# Reshaping a minibinder for an HxlR family regulator

The target was an HxlR family transcriptional regulator from Chryseobacterium.

Target sequence: MKENECPLYSSKIMLSIGDALEAVNGKWRIKIIAALLDEPKRFKQISNLIDGITDRMLSIELKKLEINLLVQRTSKYSSQAEYELTDHGRSLKPLIMELMNWGKLHREKVIGKQEVL

Starting minibinder: MKLILVIVFFMTDGSVIELEIDVNDVDSLVVREASSAEEVVKEYEESSVIVNVDDEDPKVSEAYDKVFSSVSEDDYDVVYDLFAVVED

Modelled complex:
Amino acid sequence: MKENECPLYSSKIMLSIGDALEAVNGKWRIKIIAALLDEPKRFKQISNLIDGITDRMLSIELKKLEINLLVQRTSKYSSQAEYELTDHGRSLKPLIMELMNWGKLHREKVIGKQEVL
Amino acid sequence: MKLILVIVFFMTDGSVIELEIDVNDVDSLVVREASSAEEVVKEYEESSVIVNVDDEDPKVSEAYDKVFSSVSEDDYDVVYDLFAVVED
Repeated sequence: MKENECPLYSSKIMLSIGDALEAVNGKWRIKIIAALLDEPKRFKQISNLIDGITDRMLSIELKKLEINLLVQRTSKYSSQAEYELTDHGRSLKPLIMELMNWGKLHREKVIGKQEVL
Repeated sequence: MKLILVIVFFMTDGSVIELEIDVNDVDSLVVREASSAEEVVKEYEESSVIVNVDDEDPKVSEAYDKVFSSVSEDDYDVVYDLFAVVED
């Protein structure tokens, strides 16, 4: 039997949601994480995959993802260094998949049956 | 105390350049040739305090903007960045 919207549960739910948003909030962070789900990539490879991101925005967002322990570099000082997800960053895969699924449904709702997904 | 953004670019011609800017003084941009990113990072690690910048201060965004506008957008492959606290 559930405890019908206990104030303590509501406060804890909002704190957890806030923590998640702080880690992945923004126009670019989820897309960057998604771009790294299949393999590590160099800076320019990531930049080229995400429409509209500039290199300065990507550098800023990658730094924030590193600070949040979601992304790391495959080598510290190599000209061949790539960005990769940490184990913590990889744990976001189910969330990203659900976000993508909901995004498809949302587009169908807003645009209607013209979109075939 | 100054908060310095340091960005090292690996250029497509094989050169390595270091750009440094005081986050609170965007006219302070300095450009240097470097022998390697490792030596740049080691110098800062030995002479300053490397910090993580947690705030989304507009000045940090402006500092990144200034640095990236000073290099040609397709002339590099790899970027390293760090923040260092340095004494005046």

All the structures and binding outcomes here were computed, and none was measured.

## Trial 1: V41F, N52V and V78R

The swaps were V41F in the binder's first helix, N52V in a loop and V78R in its fourth strand. The starting design could not be placed reliably on the target, so the old residues had no known partners.

Our model suggested that the swaps did not affect recognition of the target. The placement remained uncertain, and the starting design was kept.

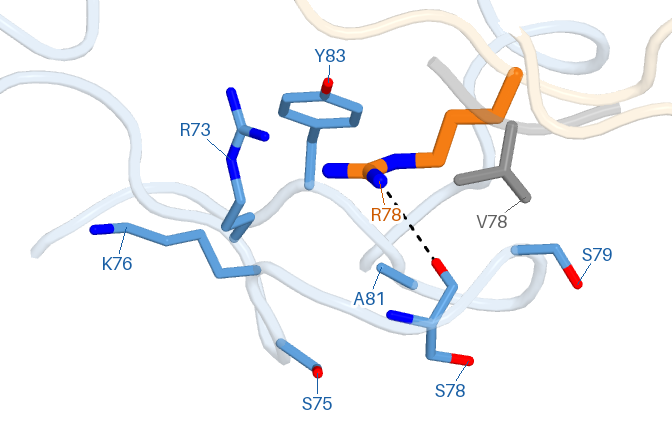
Binder swap V78R, with the old side chain in gray, the new one in orange, and target residues R73, S75, K76, S78, S79, A81 and Y83 in blue. Here and below, any dashes link polar atoms that lie close in one sampled model; only those that persist from model to model count as bonds in the text.

## Trial 2: V53I and Y76F

V53I and Y76F made conservative changes to binder loop residues that had no established contacts.

The pair was evaluated for its effect on binding, and the computed call was neutral. Binder I53 grazed target I67, while binder F76 rested against target F43, K44 and D55. These contacts brought no clear advantage, and neither swap was kept.

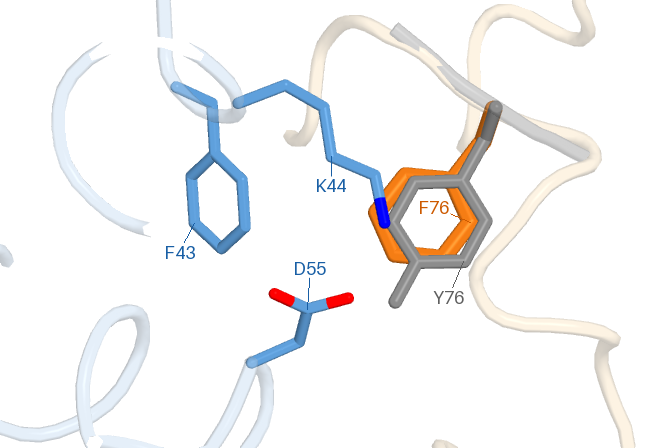
Binder swap Y76F with target F43, K44 and D55.

## Trial 3: A37W, N52F and E56Y

Aromatic rings went into the binder's first helix (A37W) and its loops (N52F and E56Y), again at positions without known partners.

When introduced into this binder, the swaps were predicted to impair binding. No dependable arrangement emerged, so contacts could not explain the loss.

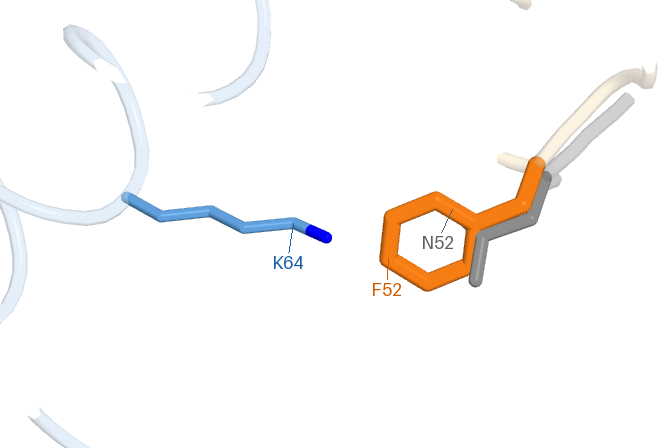
Binder swap N52F with target K64, the old binder laid onto the new pose.

## Trial 4: A37L and E45W

A37L and E45W made the binder's first helix more hydrophobic, replacing residues whose contacts were still undefined.

The modelled outcome for engagement of the target was a loss. The binder still had no settled position, leaving the cause unclear.

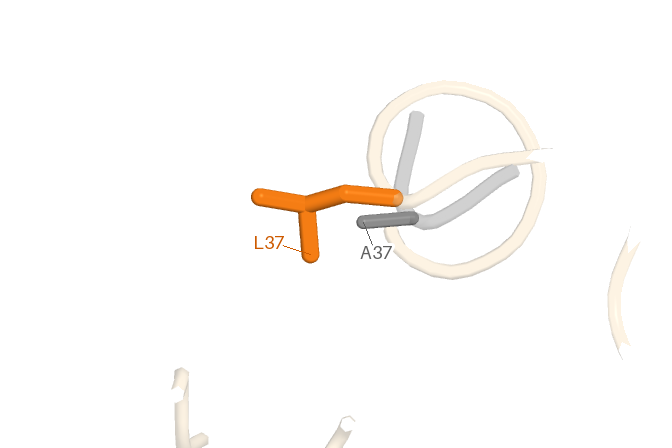
Binder swap A37L, the old binder laid onto the new pose, with no target residue near enough to draw.

## Trial 5: A37I, F68D and V78I

A37I and V78I enlarged side chains in the binder's first helix and fourth strand, while F68D traded a ring for an acid in its second helix. None of the old residues had an assignable partner.

Predicted affinity for the variant went down. Without a trustworthy complex, the drop could not be traced to any contact, and the starting design stayed.

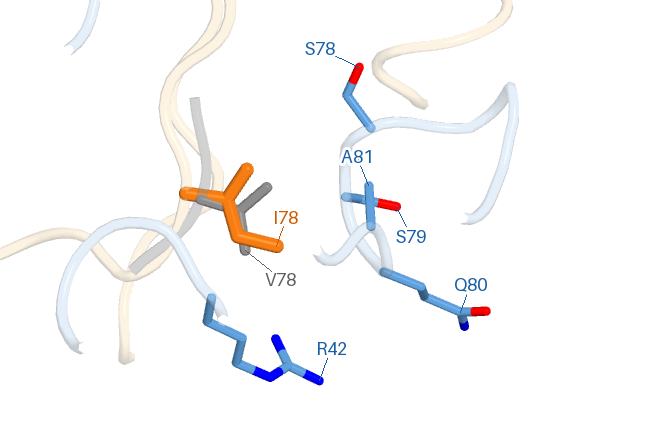
Binder swap V78I with target R42, S78, S79, Q80 and A81.

## Trial 6: E73S and V78D

E73S replaced an acid in a binder loop with a small hydroxyl side chain, and V78D added an acid to the fourth strand. What the old residues touched was unknown.

Our model suggested that the pair greatly enhanced recognition of the target. Binder S73 hydrogen-bonded to target K44 and D55, with a backbone hydrogen bond to K44 as well. Binder D78 lay against target F43 and formed a salt bridge with target R73.

Serine may have relieved repulsion from target D55, while aspartate offered the target's arginine an opposite charge. Neither swap was tested alone, so they shared the credit. Both were carried forward in the best design so far.

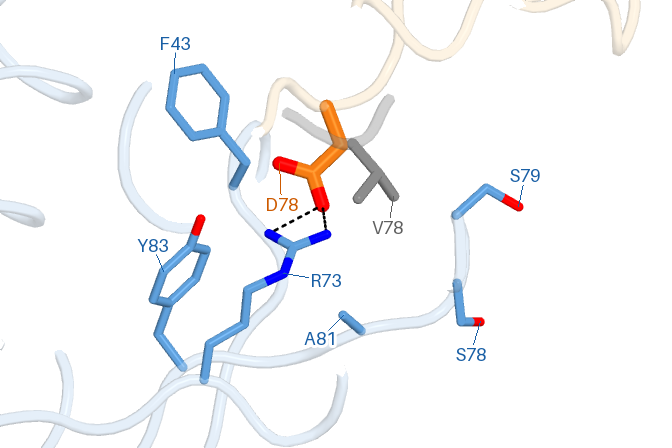
Binder swap V78D with target F43, R73, S78, S79, A81 and Y83.

## Trial 7: K42R, Y64E and Y80F

K42R changed a residue in the binder's first helix that had no lasting target contact. Y64E removed a second-helix ring lying against target R56 and I60, and Y80F took the hydroxyl off a fourth-strand ring touching target R73 and K76.

The set was evaluated for its effect on binding, and the predicted call was unfavorable. Binder R42 found no steady partner, E64 formed a salt bridge with target R56 while still touching I60, and binder F80 moved to target Y77. Binder S61 also gained a hydrogen bond to target R56. Losing the old contacts of binder Y80 may have outweighed these gains, though no swap was isolated.

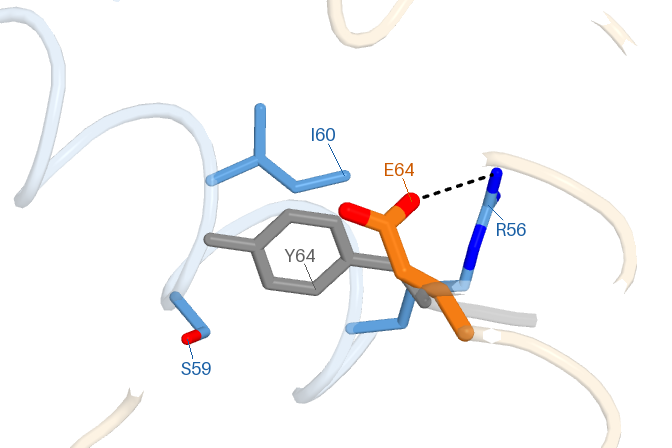
Binder swap Y64E with target R56, S59 and I60.

## Trial 8: A37T, E45D and Y80Q

In the binder's first helix, A37T changed a residue touching target Y77, and E45D shortened an acid paired with target K76. Y80Q removed the ring beside target R73 and K76.

When introduced into this binder, the swaps impaired predicted binding. Binder T37 only brushed target Y77 and S79, binder D45 kept the salt bridge and hydrogen-bonded to target Y77, and binder Q80 touched target R73. Elsewhere, binder D78 lost its hold on target F43 and R73, and binder F10 left target Y77. Those indirect losses plausibly contributed to the decline.

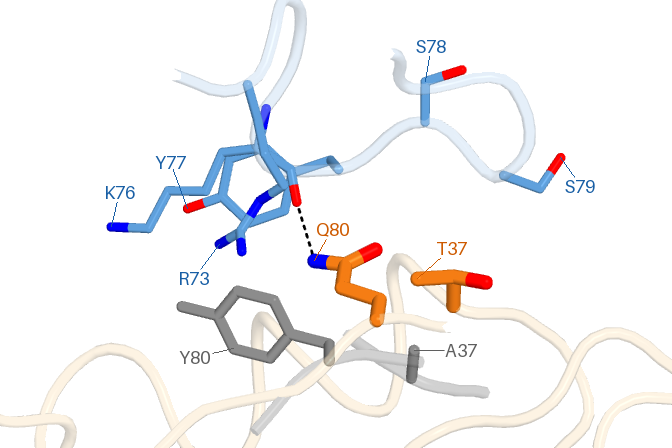
Binder swaps Y80Q and A37T with target R73, K76, Y77, S78 and S79.

## Trial 9: F10Q and E45W

F10Q replaced a ring in the binder's first strand that leaned on target Y77, S78 and S79. E45W removed the acid that bridged to target K76.

The computed outcome for engagement of the target was essentially no change. Binder Q10 stayed against target S78 and S79 and hydrogen-bonded to S78, while binder W45 had no stable partner. The binder gained contacts with target R56 and Y83 but lost others with Y77 and I67. These may have balanced out, and the salt bridge to target K76 appeared dispensable. The swaps were not kept.

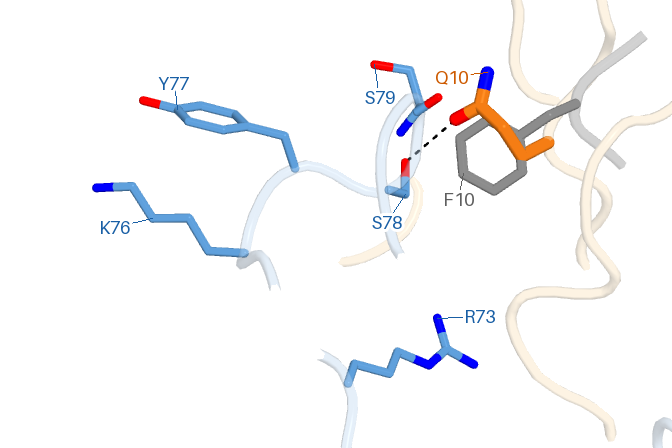
Binder swap F10Q with target R73, K76, Y77, S78 and S79.

## Trial 10: N52F and F68Y

N52F enlarged a binder loop residue touching target I67. F68Y added a hydroxyl to the second-helix ring that lay across target D55, R56 and S59.

Predicted affinity for the variant stayed about the same. Binder F52 still met target I67, and binder Y68 retained target D55 and R56 but not S59. Binder S61 gained a hydrogen bond to target R56, while some other contacts with target R56 and R73 disappeared. Keeping a ring at binder position 68 probably preserved most of its packing. The best design so far was unchanged.

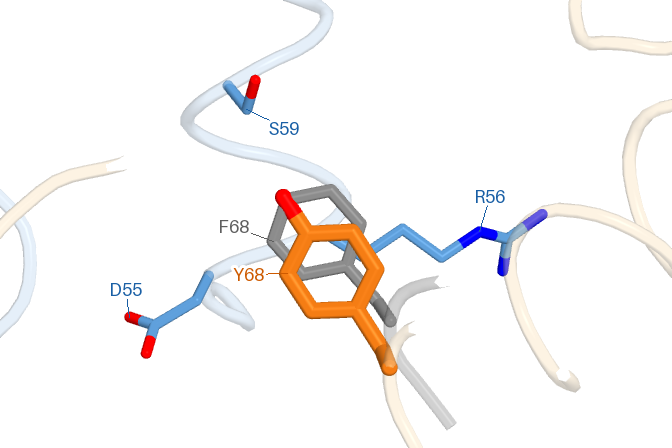
Binder swap F68Y with target D55, R56 and S59.

## Trial 11: D65W, F68D and S73N

D65W replaced an acid in the binder's second helix that formed a salt bridge with target R56. F68D removed the ring on target D55, R56 and S59, and S73N enlarged the serine bonded to target K44 and D55.

Our model suggested that the swaps severely hindered recognition of the target. The binder could no longer be placed with confidence. An acid at binder position 68 might both sacrifice packing and repel target D55, but any of the swaps could have contributed.

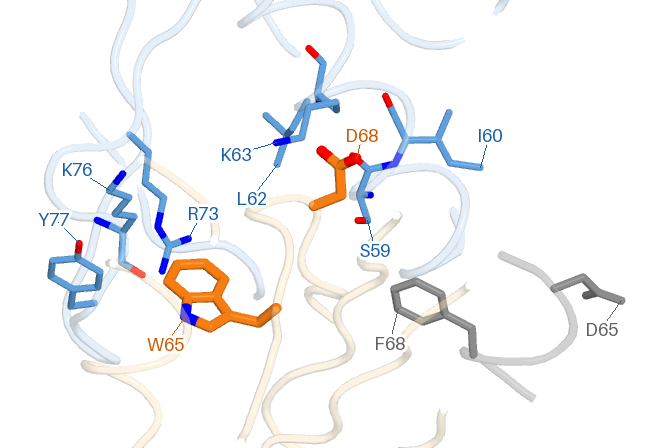
Binder swaps F68D and D65W with target S59, I60, L62, K63, R73, K76 and Y77, the variant laid onto the earlier design's pose.

## Trial 12: E56K and F68K

E56K reversed the charge of a binder loop residue that only skimmed target R29 and K64. F68K put lysine in place of the ring on target D55, R56 and S59.

The pair was evaluated for its effect on binding, and the modelled call was strongly unfavorable. Again, no reliable complex formed. Since binder E56 had made so little contact, losing the ring seemed the likelier cause, although repulsion between binder K56 and the target's nearby basic residues was also possible.

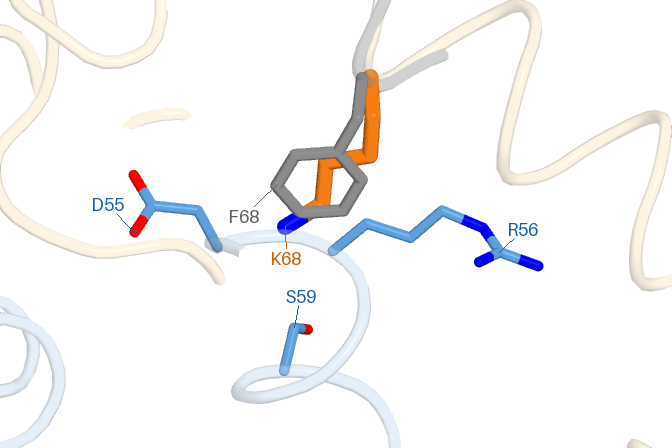
Binder swap F68K with target D55, R56 and S59.

## Trial 13: Y76W, D78N and D81P

Y76W enlarged a binder loop ring that touched target K44 and hydrogen-bonded to D55. In the fourth strand, D78N neutralized the acid beside target F43 and R73, and D81P replaced one that hydrogen-bonded to target S59 and held K63 by a salt bridge and a backbone hydrogen bond.

When introduced into this binder, the swaps were expected to weaken binding. Binder W76 covered target F43, K44 and D55, but neither it nor binder S73 hydrogen-bonded to D55. Binder N78 turned to the backbone of target S79 and A81, and binder P81 scarcely reached target S59 and Y83. The lost polar contacts probably mattered: asparagine cannot form a salt bridge, and proline has no backbone NH to donate.

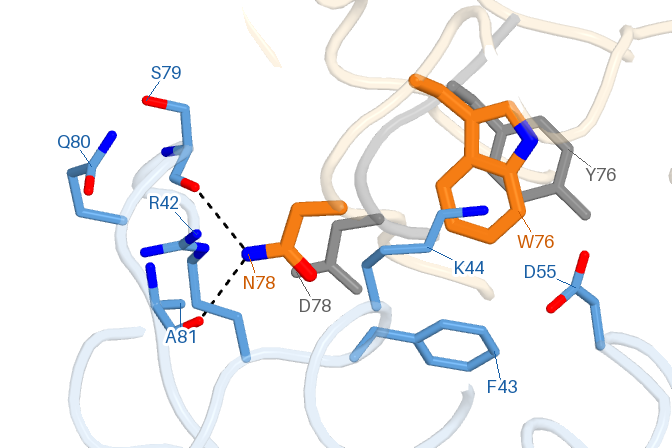
Binder swaps D78N and Y76W with target R42, F43, K44, D55, S79, Q80 and A81.

## Trial 14: E20R, V79A and D81L

E20R changed a residue in the binder's second strand with no regular target partner. V79A trimmed a fourth-strand residue that touched target F43 and made a backbone hydrogen bond to target R73. D81L replaced the acid bonded to target S59 and K63.

The predicted outcome for engagement of the target was an improvement. Binder A79 made a backbone hydrogen bond to target S59, and binder L81 settled against target I60 and K63, keeping the backbone bond to K63. Binder S61 gained hydrogen bonds to target R56, while binder R20 remained unengaged.

Leucine may have suited the target's isoleucine and the hydrocarbon stem of its lysine well enough to offset the lost salt bridge, though its effect was not isolated. All three swaps joined the best design so far.

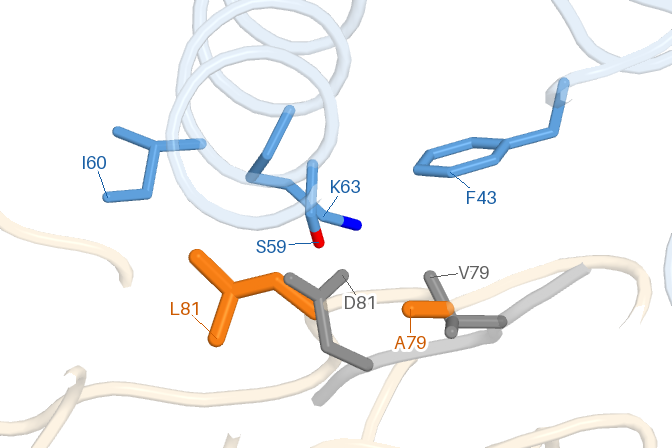
Binder swaps D81L and V79A with target F43, S59, I60 and K63.

## Trial 15: F10E and Y64E

Two binder rings became acids: F10E in the first strand, beside target Y77, S78 and S79, and Y64E in the second helix, against target R56 and I60.

Predicted affinity for the variant went up. Binder E10 formed a salt bridge with target R73, and binder E64 formed one with target R56 while still resting on R56 and I60. Binder A37, E38 and V41 all lost touch with target Y77.

Pairing acids with the target's arginines was apparently worth more than that packing. Y64E had also appeared in the unfavorable trial 7, so the accompanying swaps or the changed background evidently mattered. Both swaps were carried forward.

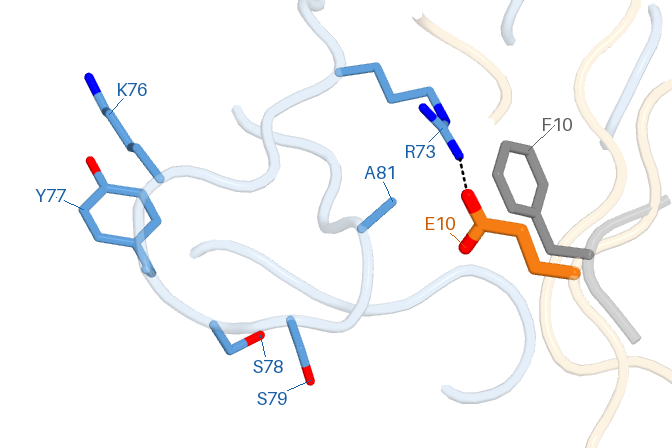
Binder swap F10E with target R73, K76, Y77, S78, S79 and A81.

## Trial 16: E64M, F68Q and D77M

E64M removed the binder's new acid beside target R56 and I60, and F68Q replaced its ring on target D55, R56 and S59. D77M changed a fourth-strand residue hydrogen-bonded to target Q80.

Our model suggested that the swaps sharply reduced recognition of the target. The complex became too uncertain to assign contacts. Giving up aromatic packing and polar contacts together was a plausible cause.

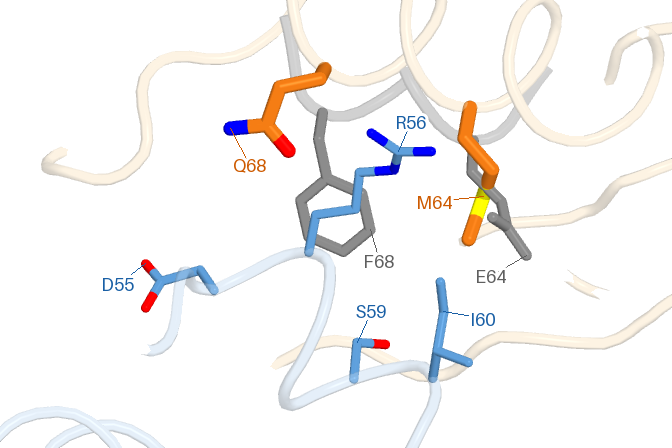
Binder swaps F68Q and E64M with target D55, R56, S59 and I60.

## Trial 17: D65W and S73Y

D65W put a bulky ring where a binder acid had lain against target R56 and paired with its charge. S73Y put another in place of the loop serine bonded to target K44 and D55.

The pair was evaluated for its effect on binding, and the computed call was very unfavorable. Binder W65 hardly reached target R56, and binder Y73 kept only the backbone hydrogen bond to target K44. Bulk seemed a poor substitute for well-placed polar groups, even with binder F68 intact, though the blame could not be divided.

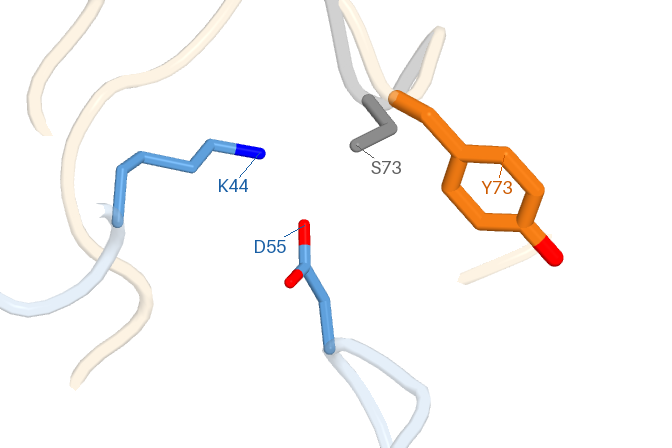
Binder swap S73Y with target K44 and D55.

## Trial 18: F68E and L81Y

F68E exchanged the binder's ring on target D55, R56 and S59 for an acid. L81Y introduced a ring where leucine had held target K63 through packing and a backbone hydrogen bond.

When introduced into this binder, the swaps greatly impaired predicted binding. The binder shifted, leaving E68 without a steady partner and bringing Y81 onto target D55, R56 and S59. Despite new contacts, including a salt bridge from binder E45 to target K63, binder D65 lost its bridge to target R56, and packing against target I60 and I67 was lost from binder E64 and N52. The vacated patch may have drawn in the new ring at the expense of the wider interface.

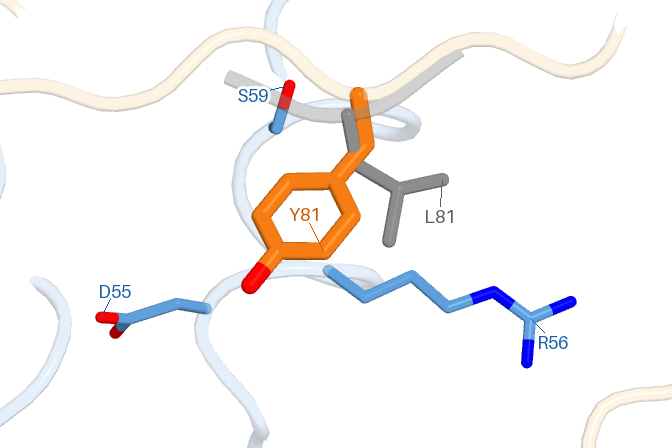
Binder swap L81Y with target D55, R56 and S59, the old binder laid onto the new pose.

## The resulting design

The best design overall came from trial 15 and carried F10E, E20R, Y64E, E73S, V78D, V79A and D81L. It was predicted to bind far better than the start, with a confidently modelled interface.

Final minibinder: MKLILVIVFEMTDGSVIELRIDVNDVDSLVVREASSAEEVVKEYEESSVIVNVDDEDPKVSEAEDKVFSSVSSDDYDDAYLLFAVVED

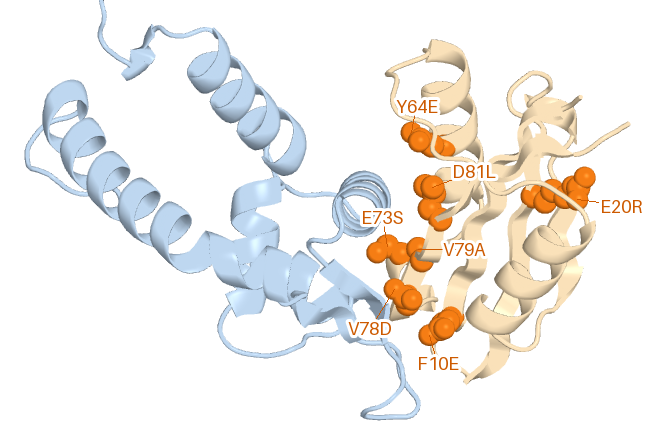
The whole final complex, with the target in pale blue, the binder in pale orange and side chains that differ from the start as orange spheres.

## What this target wants from a binder

The predictions favored an aromatic ring at binder position 68, lying across target D55, R56 and S59. Tyrosine appeared tolerable in place of phenylalanine, whereas every variant with aspartate, glutamate, lysine or glutamine there fared worse. They also favored acids facing the target's arginines: binder E10 and D78 at target R73, and binder E64 and D65 at target R56.

At target K44 and D55, the preferred arrangement was a small hydrogen-bonding serine at binder position 73, alongside binder Y76. In the binder's fourth strand, D77 hydrogen-bonded to target Q80, while the small A79 and aliphatic L81 made backbone hydrogen bonds to target S59 and K63, respectively. Binder Y80 ended up against target K63, E66 and R73, hydrogen-bonding to the lysine and glutamate.

The predictions argued against larger side chains at binder positions 65 and 73, losing the charge at 78 or the tyrosine at 80, and placing proline or tyrosine at 81. Extra hydrophobic bulk in the first helix showed no benefit. Because swaps always came in groups, these preferences were inferences from combinations, with the ring at binder position 68 the most consistently supported.